# Redesigning an antibody Fv against a Planctomycetota peptidase-domain protein

Our target is a peptidase S24/S26A/S26B/S26C domain-containing protein from Planctomycetota.

Target sequence: MAAMKAGVMVPIINKVAAGYPTDFDDLDYPVGIADDYVRCPDLHDGNAFAVRVVGDSMEPKFCEGDIVVFSPAAEVHNGDDCFIRFSMPHETTFKRVFFEEGDKIHLQARNEKYPPKTVDGKRVNGIYRAVIKFEQL

Starting Fv, numbered sequentially along each chain: VH: EVKLEESGGGLVQPGGSMKLSCVASRFDFKSTEMNWVRQSPEKGLEWVAQINIKNYNYATHYAESVKGRFTISRDDSKSSVYLQMNNLRAEDTGIYYCTGGQYENWGQGTLVTVSA VL: DIVMTQAAPSVPVTPGESVSISCRSSKSLIDDDGENELYWFLQRPGQSPQLLIYRATNRASGVPDRFSGSGSGTAFTLRISRVEAEDVGVYYCMQDLQKPLTFGAGTKLELK

The predicted pose of the binder on its target:
């Protein structure tokens, strides 16, 4: 059996509610700060990470308790579901993204109950496309 | 820790050309606009150029004093930003910094001296 | 272009004292979101600029709480309480409301 690469064990960042990181400064952090892992044998990104979804803003596609894997190496296009890191202040969110004129980024929840928000792109410190979802049953 | 490292500075005659490089590590370079800022005793800190991310077609902006002579570019696969400087003048002399992440991250600078 | 003015070229201070550094802009720095696009930097001797305050009032990560920013529109102040020897250097304000980005001429903090 081929050895599973380190990148196929994807850390889950369990203490981060959608939209607010507490302890993460960088995606290069040691694997030992993760609470748990998921196995992704076909994923070829050693910097991949996962988040447990909190709340309902990305329903119906992403539900609370789902584990979503993000790949920093993946290209981001308009309409992609992305984990976004902001700087100043350091915050995170999980939304659909659209790149707009004037260096703006439009953030859209999939759940229509939530209004969209447009932010200055210079506030973005990282933007990562969702590539795998694990559903809770 | 984020690290930005500039290189390529040195001595050059007026009218000459030079290319500066800045390499980023531990930084989500592809998601961040990058700037060059220079510093001289006569003018202090002076913004030079900016390049945006791929999603904005790498749009560029320049200070009027360098427009048409300087070209900013980036290579996301190498986490690098460049400044091509042509037709250099004495007033271009200074320490050139690259900066990103809403000015939270700065390199150590590279000295450019334009002297006859 | 937006002109950034730091009227004092230098400020002498005794360690342990508090000091304020002023910056004025030729145009209001309030953006479409109601944020003041004003940044404060410290440049220590032989070092690169270090961000202290972003958007007029917010301390950057790792900046001691003795540094605080205030002001809005066209008038801004950086306050340093209980000055320490490591605070020596040149303080710059900068605007990022519009291009070109522009800096003040700097205010040098000197220990007596």
């Amino acid at each position: 059996m081929a050895a599973m690469k380190a990148g196929v064990m994807v850390p889950i960042i369990n203490k981060v509610a959608a939209g607010y990181p507490t302890d993460f400064d960088d995606l290069d952090y040691p694997v030992g700060i993760a609470d748990d892992y998921v196995r992704c044998p076909d994923l070829h990104d050693g910097n991949a990470f996962a988040v447990r979804v909190v709340g309902d803003s990305m329903e119906p596609k992403f539900c609370e308790g789902d584990i979503v894997v993000f790949s920093p190496a993946a290209e981001v296009h308009n309409g992609d579901d992305c984990f976004i890191r902001f700087s100043m202040p350091h915050e995170t969110t999980f939304k659909r993204v659209f790149f707009e004129e004037g260096d703006k980024i439009h953030l859209q929840a999939r759940n229509e109950k939530y209004p969209p928000k447009t932010v200055d792109g210079k506030r973005v410190n990282g933007i990562y496309r969702a590539v795998i979802k694990f559903e809770q049953l | 820790e984020v690290k930005l490292e500039e290189s390529g500075g040195g001595l050059v005659q007026p009218g000459g050309s030079m290319k500066l490089s800045c390499v980023a590590s531990r930084f989500d370079f592809k998601s961040t606009e990058m700037n060059w800022v220079r510093q001289s005793p006569e003018k202090g800190l002076e913004w030079v150029a900016q390049i945006n991310i791929k999603n904005y077609n790498y749009a560029t902006h320049y200070a009027e004093s360098v427009k048409g002579r300087f070209t900013i570019s980036r290579d996301d696969s190498k986490s690098s930003v460049y400044l091509q400087m042509n037709n250099l003048r004495a007033e271009d002399t200074g320490i050139y910094y690259c900066t990103g992440g809403q000015y939270e991250n700065w390199g150590q600078g590279t000295l450019v001296t334009v002297s006859a | 272009d937006i002109v950034m003015t730091q009227a004092a070229p230098s400020v002498p201070v005794t360690p342990g004292e508090s000091v304020s550094i002023s910056c004025r802009s030729s145009k209001s720095l309030i953006d479409d979101d109601g944020e003041n696009e004003l940044y404060w930097f410290l440049q220590r001797p032989g070092q690169s600029p270090q961000l202290l305050i972003y958007r007029a009032t917010n301390r950057a990560s790792g900046v001691p709480d003795r540094f605080s920013g205030s002001g809005s529109g066209t008038a801004f102040t950086l306050r340093i309480s209980r000055v320490e020897a490591e605070d020596v250097g040149v303080y710059y304000c900068m605007q990022d409301l519009q291009k070109p980005l522009t800096f003040g001429a700097g205010t040098k903090l000197e220990l007596k």

Every structure and binding change we discuss is a computational prediction, unconfirmed by measurement.

## The CDR1 loops

We begin with two replacements in CDR-H1, heavy D28P and T32S. Heavy D28 lies against target G126 and Y128 and hydrogen-bonds to the latter, while heavy T32 only grazes target V124. Per the model, binding moves upward, and this design becomes the incumbent, the one we build on.

The proline rests against target F24, N125 and G126, the serine makes no lasting contact, and heavy S31 gains a hydrogen bond to the target G126 backbone. Proline may steady the loop, but we cannot divide the credit between the replacements.

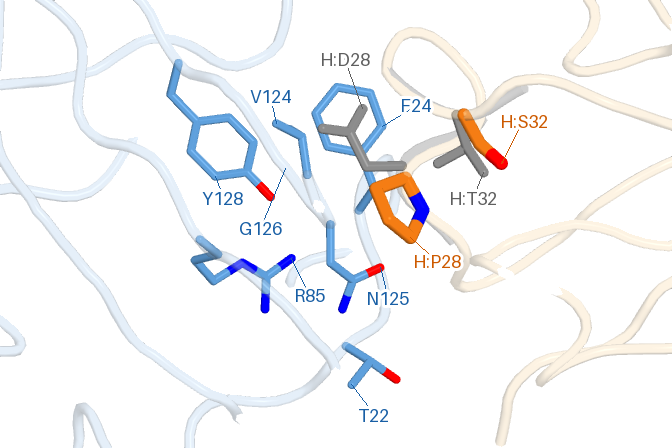
Heavy D28P and T32S near target F24, V124, N125, G126 and Y128, with old side chains gray, new ones orange and target residues blue. The close-ups each come from a single predicted structure, whose polar contacts are dashed; some don't hold up in repeat predictions, and the text doesn't count them.

Across in CDR-L1, we try light E37D with Y39W. Light E37 forms salt bridges with target K122 and R123, though it sits near the like charge of target D120. Light Y39 just brushes target K122. With both replacements in place, predicted binding stays about level, and we keep the incumbent.

The tryptophan reaches target M88, but the shorter aspartate has no steady partner. Light D96 also loses its salt bridge to target K122, and heavy Q102 its hydrogen bonds to target S87. New packing may be offsetting lost polar contacts.

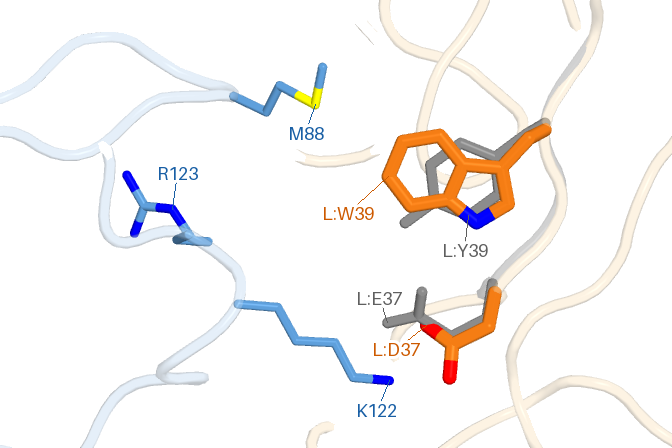
Light E37D and Y39W beside target M88, K122 and R123.

## Around target M88

Now consider heavy Q102K in CDR-H3. The glutamine hydrogen-bonds to target S87, including its backbone, and fits against target M88, K122 and R123. With lysine here, the prediction is that the Fv plausibly binds far worse, so the incumbent stays.

The variant has no reliable predicted placement, leaving us no new contacts to read. My inference is that lysine gives up the amide's hydrogen-bonding pattern while bringing positive charge to an already positive patch.

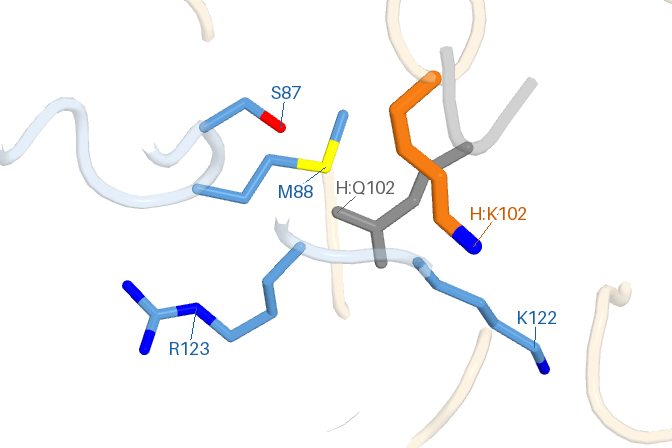
Heavy Q102K with target S87, M88, K122 and R123.

Our next trial, light Y54F, removes the hydroxyl from a framework tyrosine that leans on target M88. The computed binding verdict is unfavorable, and we keep the tyrosine.

Phenylalanine leans on the same methionine, so the contacts do not explain this loss.

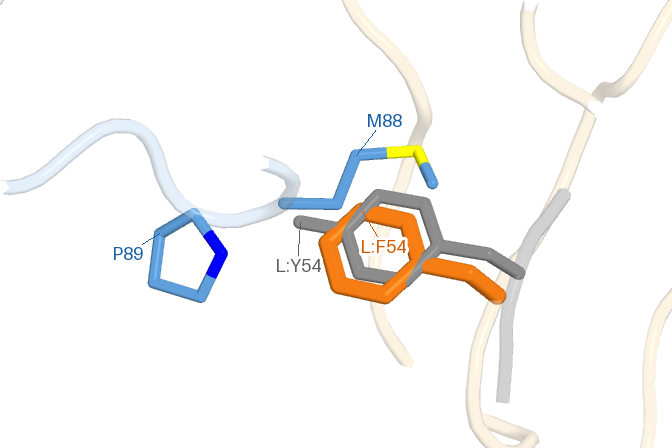
Light Y54F next to target M88 and P89.

## Across the heavy-chain loops

In CDR-H2 we pair heavy N55K with Y56S. Both original residues touch target F99. The asparagine also hydrogen-bonds to the target V76 backbone, while the tyrosine meets target D103 and bonds to the target K104 backbone. Per the model, binding moves sharply downward, and neither replacement is kept.

We get no trustworthy pose. Stripping away the aromatic ring could cost packing, and losing the asparagine could cost a backbone bond, but this trial cannot separate the two.

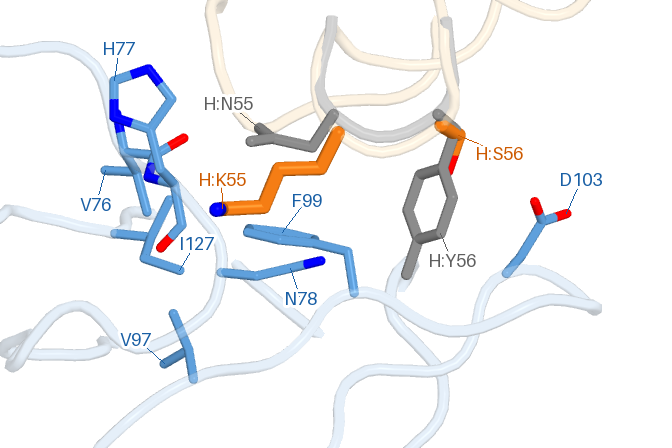
Heavy N55K and Y56S, laid onto the earlier design's pose, near target V76, F99 and D103.

Back in CDR-H1, we try heavy P28F, where the proline touches target F24, N125 and G126. With phenylalanine in place, predicted binding falls, so proline stays.

The ring reaches target D26, P72, G126 and Y128, and heavy Q102 gains a hydrogen bond to the target K122 backbone. But heavy S31 loses its bond to target G126. Loop shape may matter more here than extra contact area.

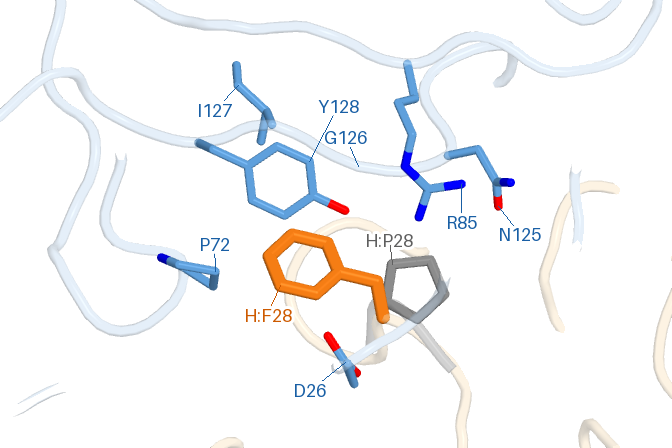
Heavy P28F among target D26, P72, N125, G126 and Y128.

What about heavy G101P in CDR-H3? The glycine makes only glancing contact with target M88. With proline in place, the modelled Fv plausibly binds better, and it becomes the incumbent.

Proline settles against target K122. Remember that lysine has a long hydrocarbon stem that a nonpolar ring can pack against. Replacing a flexible glycine may also reduce the cost of ordering the loop.

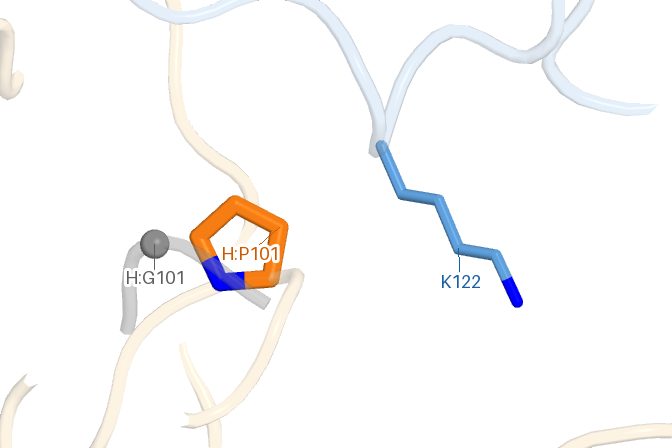
Heavy G101P beside target K122, with the old binder laid onto the new pose.

We turn to heavy Y56F. In the incumbent, this tyrosine lies against target F99 and D103 and hydrogen-bonds to the backbone of target E100 and K104. Looking at this replacement, the predicted binding verdict is favorable, and we carry it forward.

Phenylalanine gives up those bonds and nestles against target F99, D103, K104 and I105. This strand surface seems to value the ring's fit above the hydroxyl. Farther off, the backbones of heavy R26 and F27 gain hydrogen bonds to target D23, and heavy R26 packs against it too.

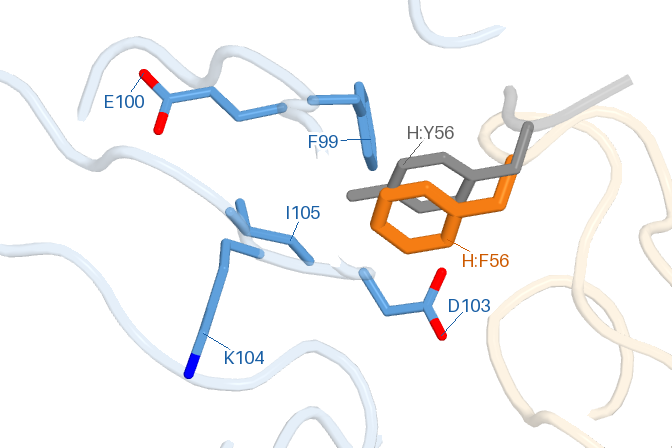
Heavy Y56F with target F99, E100, D103, K104 and I105.

## CDR-L2 and CDR-H2

Next comes light R55I. The arginine hydrogen-bonds to the target M88 backbone and rests against target R123, putting two positive charges close together. Per the model, binding relative to the incumbent moves downward, so arginine remains.

Isoleucine finds no stable contact. Elsewhere, light D96 gains packing against target K122, and heavy F27 loses its bond to target D23. The arginine's reach and backbone bond apparently outweigh any repulsion.

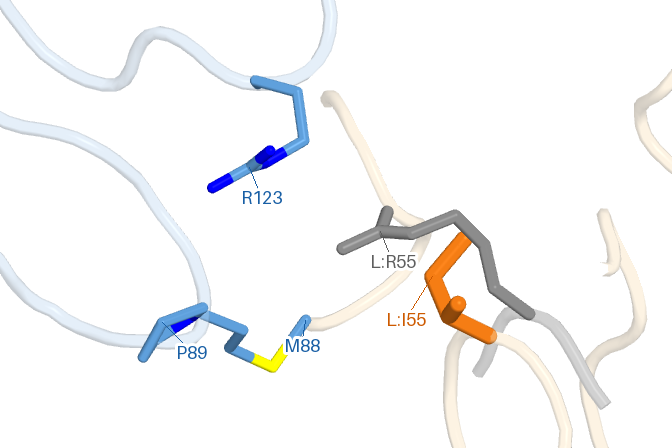
Light R55I near target M88, P89 and R123.

Now take heavy F56D, replacing the ring that contacts target F99, D103, K104 and I105. With aspartate in place, predicted binding falls steeply, and the incumbent stands.

No dependable pose emerges. Presumably a small, charged side chain cannot cover this partly nonpolar surface, and target E100 and D103 may repel it. Notice that both variants lacking a ring here fare badly, although the serine comes with a second replacement.

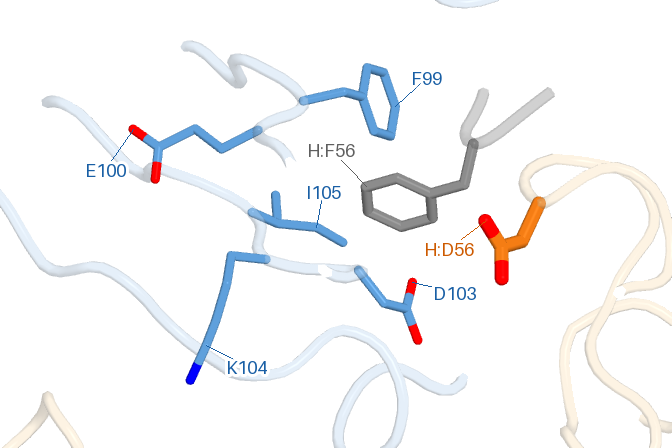
Heavy F56D with target F99, E100, D103, K104 and I105.

In the same loop we try heavy N52Y, where asparagine hydrogen-bonds to target D103. On the model's account, the Fv plausibly binds far worse, and we keep asparagine.

Tyrosine presses against target D103 without that bond, and the contacts of heavy R26 and F27 with target D23 disappear. The likely lesson is that this spot suits a small, well-placed hydrogen-bond donor.

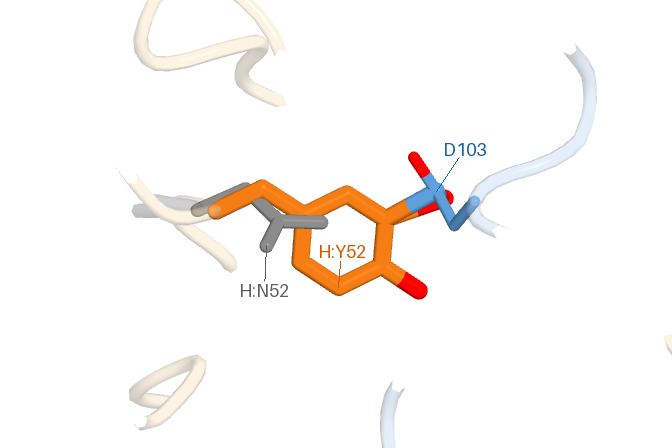
Heavy N52Y beside target D103.

Two positions along, heavy K54R replaces a lysine that touches target E75 and forms a salt bridge with it. The computed binding verdict is roughly neutral, so the incumbent is unchanged.

Arginine still touches target E75 but trades the salt bridge for a hydrogen bond to the target V76 backbone, perhaps an even exchange. The target D23 contacts vanish here too, which cautions us against blaming other losses on them.

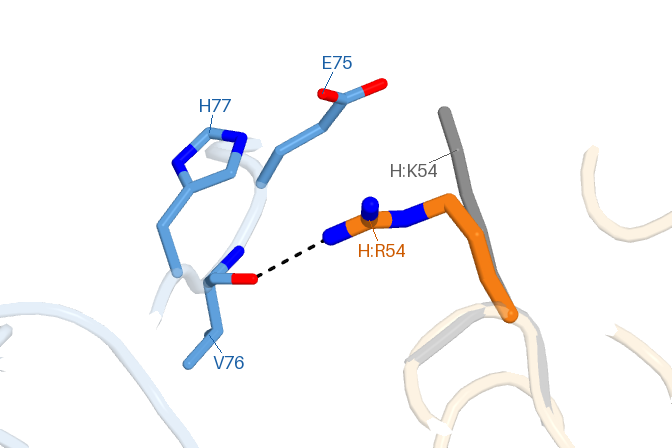
Heavy K54R near target E75, V76 and H77.

## CDR-H1 and CDR-H3

Consider heavy P28R. In the present incumbent, the proline sits against target N125. Per the model, binding moves downward, and we retain proline.

Arginine makes a salt bridge with target D26 and touches target L27. Meanwhile, heavy E33 ends up near the like charge of target D120, and the target D23 contacts go. As with phenylalanine, new contacts may not repay the loss of proline's constraint on the loop.

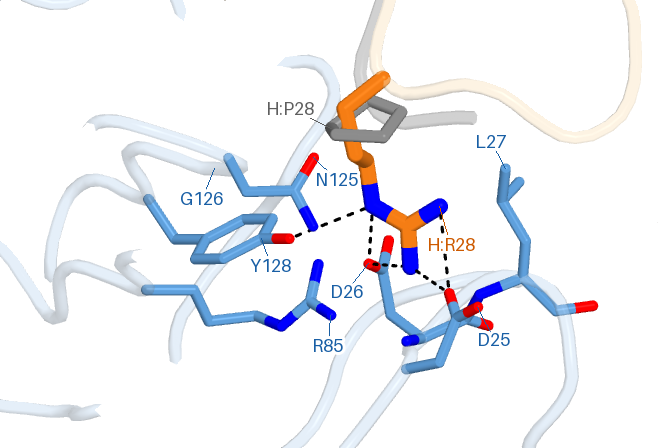
Heavy P28R among target D25, D26, L27 and N125.

Then we try heavy P101G, exchanging the proline against target K122 for the original glycine. The predicted binding verdict is unfavorable, and proline stays.

Glycine again only skims target M88, and both the packing from this position onto target K122 and the target D23 contacts are lost. This reversal supports our reading that proline supplies packing, rigidity or both.

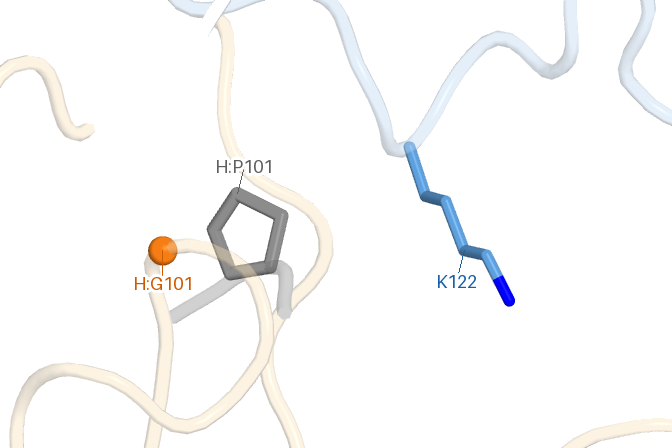
Heavy P101G beside target K122.

## The whole interface

The best design carries heavy D28P, T32S, Y56F and G101P, with the light chain unchanged. It is predicted to bind far better than the start, through a confidently modelled interface.

Final sequences: VH: EVKLEESGGGLVQPGGSMKLSCVASRFPFKSSEMNWVRQSPEKGLEWVAQINIKNFNYATHYAESVKGRFTISRDDSKSSVYLQMNNLRAEDTGIYYCTGPQYENWGQGTLVTVSA VL: DIVMTQAAPSVPVTPGESVSISCRSSKSLIDDDGENELYWFLQRPGQSPQLLIYRATNRASGVPDRFSGSGSGTAFTLRISRVEAEDVGVYYCMQDLQKPLTFGAGTKLELK

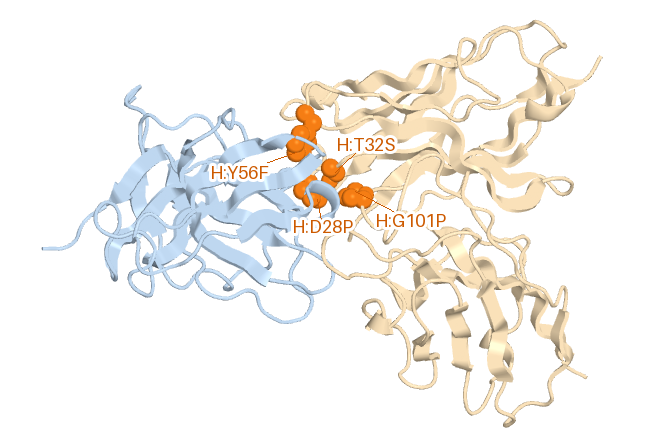
The whole final complex, with the target pale blue, the binder pale orange and side chains that differ from the start as orange spheres.

So what does this target want? The predictions favor proline at heavy 28 and 101, and an aromatic ring at heavy 56, preferably phenylalanine, against target F99 and I105. They favor keeping the amides of heavy N52 and Q102, which bond to target D103 and S87. Heavy N55 may belong with them, though it is never tested alone. Opposite target E75, heavy 54 accepts lysine or arginine.

On the light chain, the predictions favor Y54 and R55 against target M88. Acidic light E37 and D96 pair with target K122, although no trial isolates their worth.

What the predictions tell us to avoid is positive charge at heavy 102, a small acid at heavy 56, bulk at heavy 28 or 52, and glycine at heavy 101.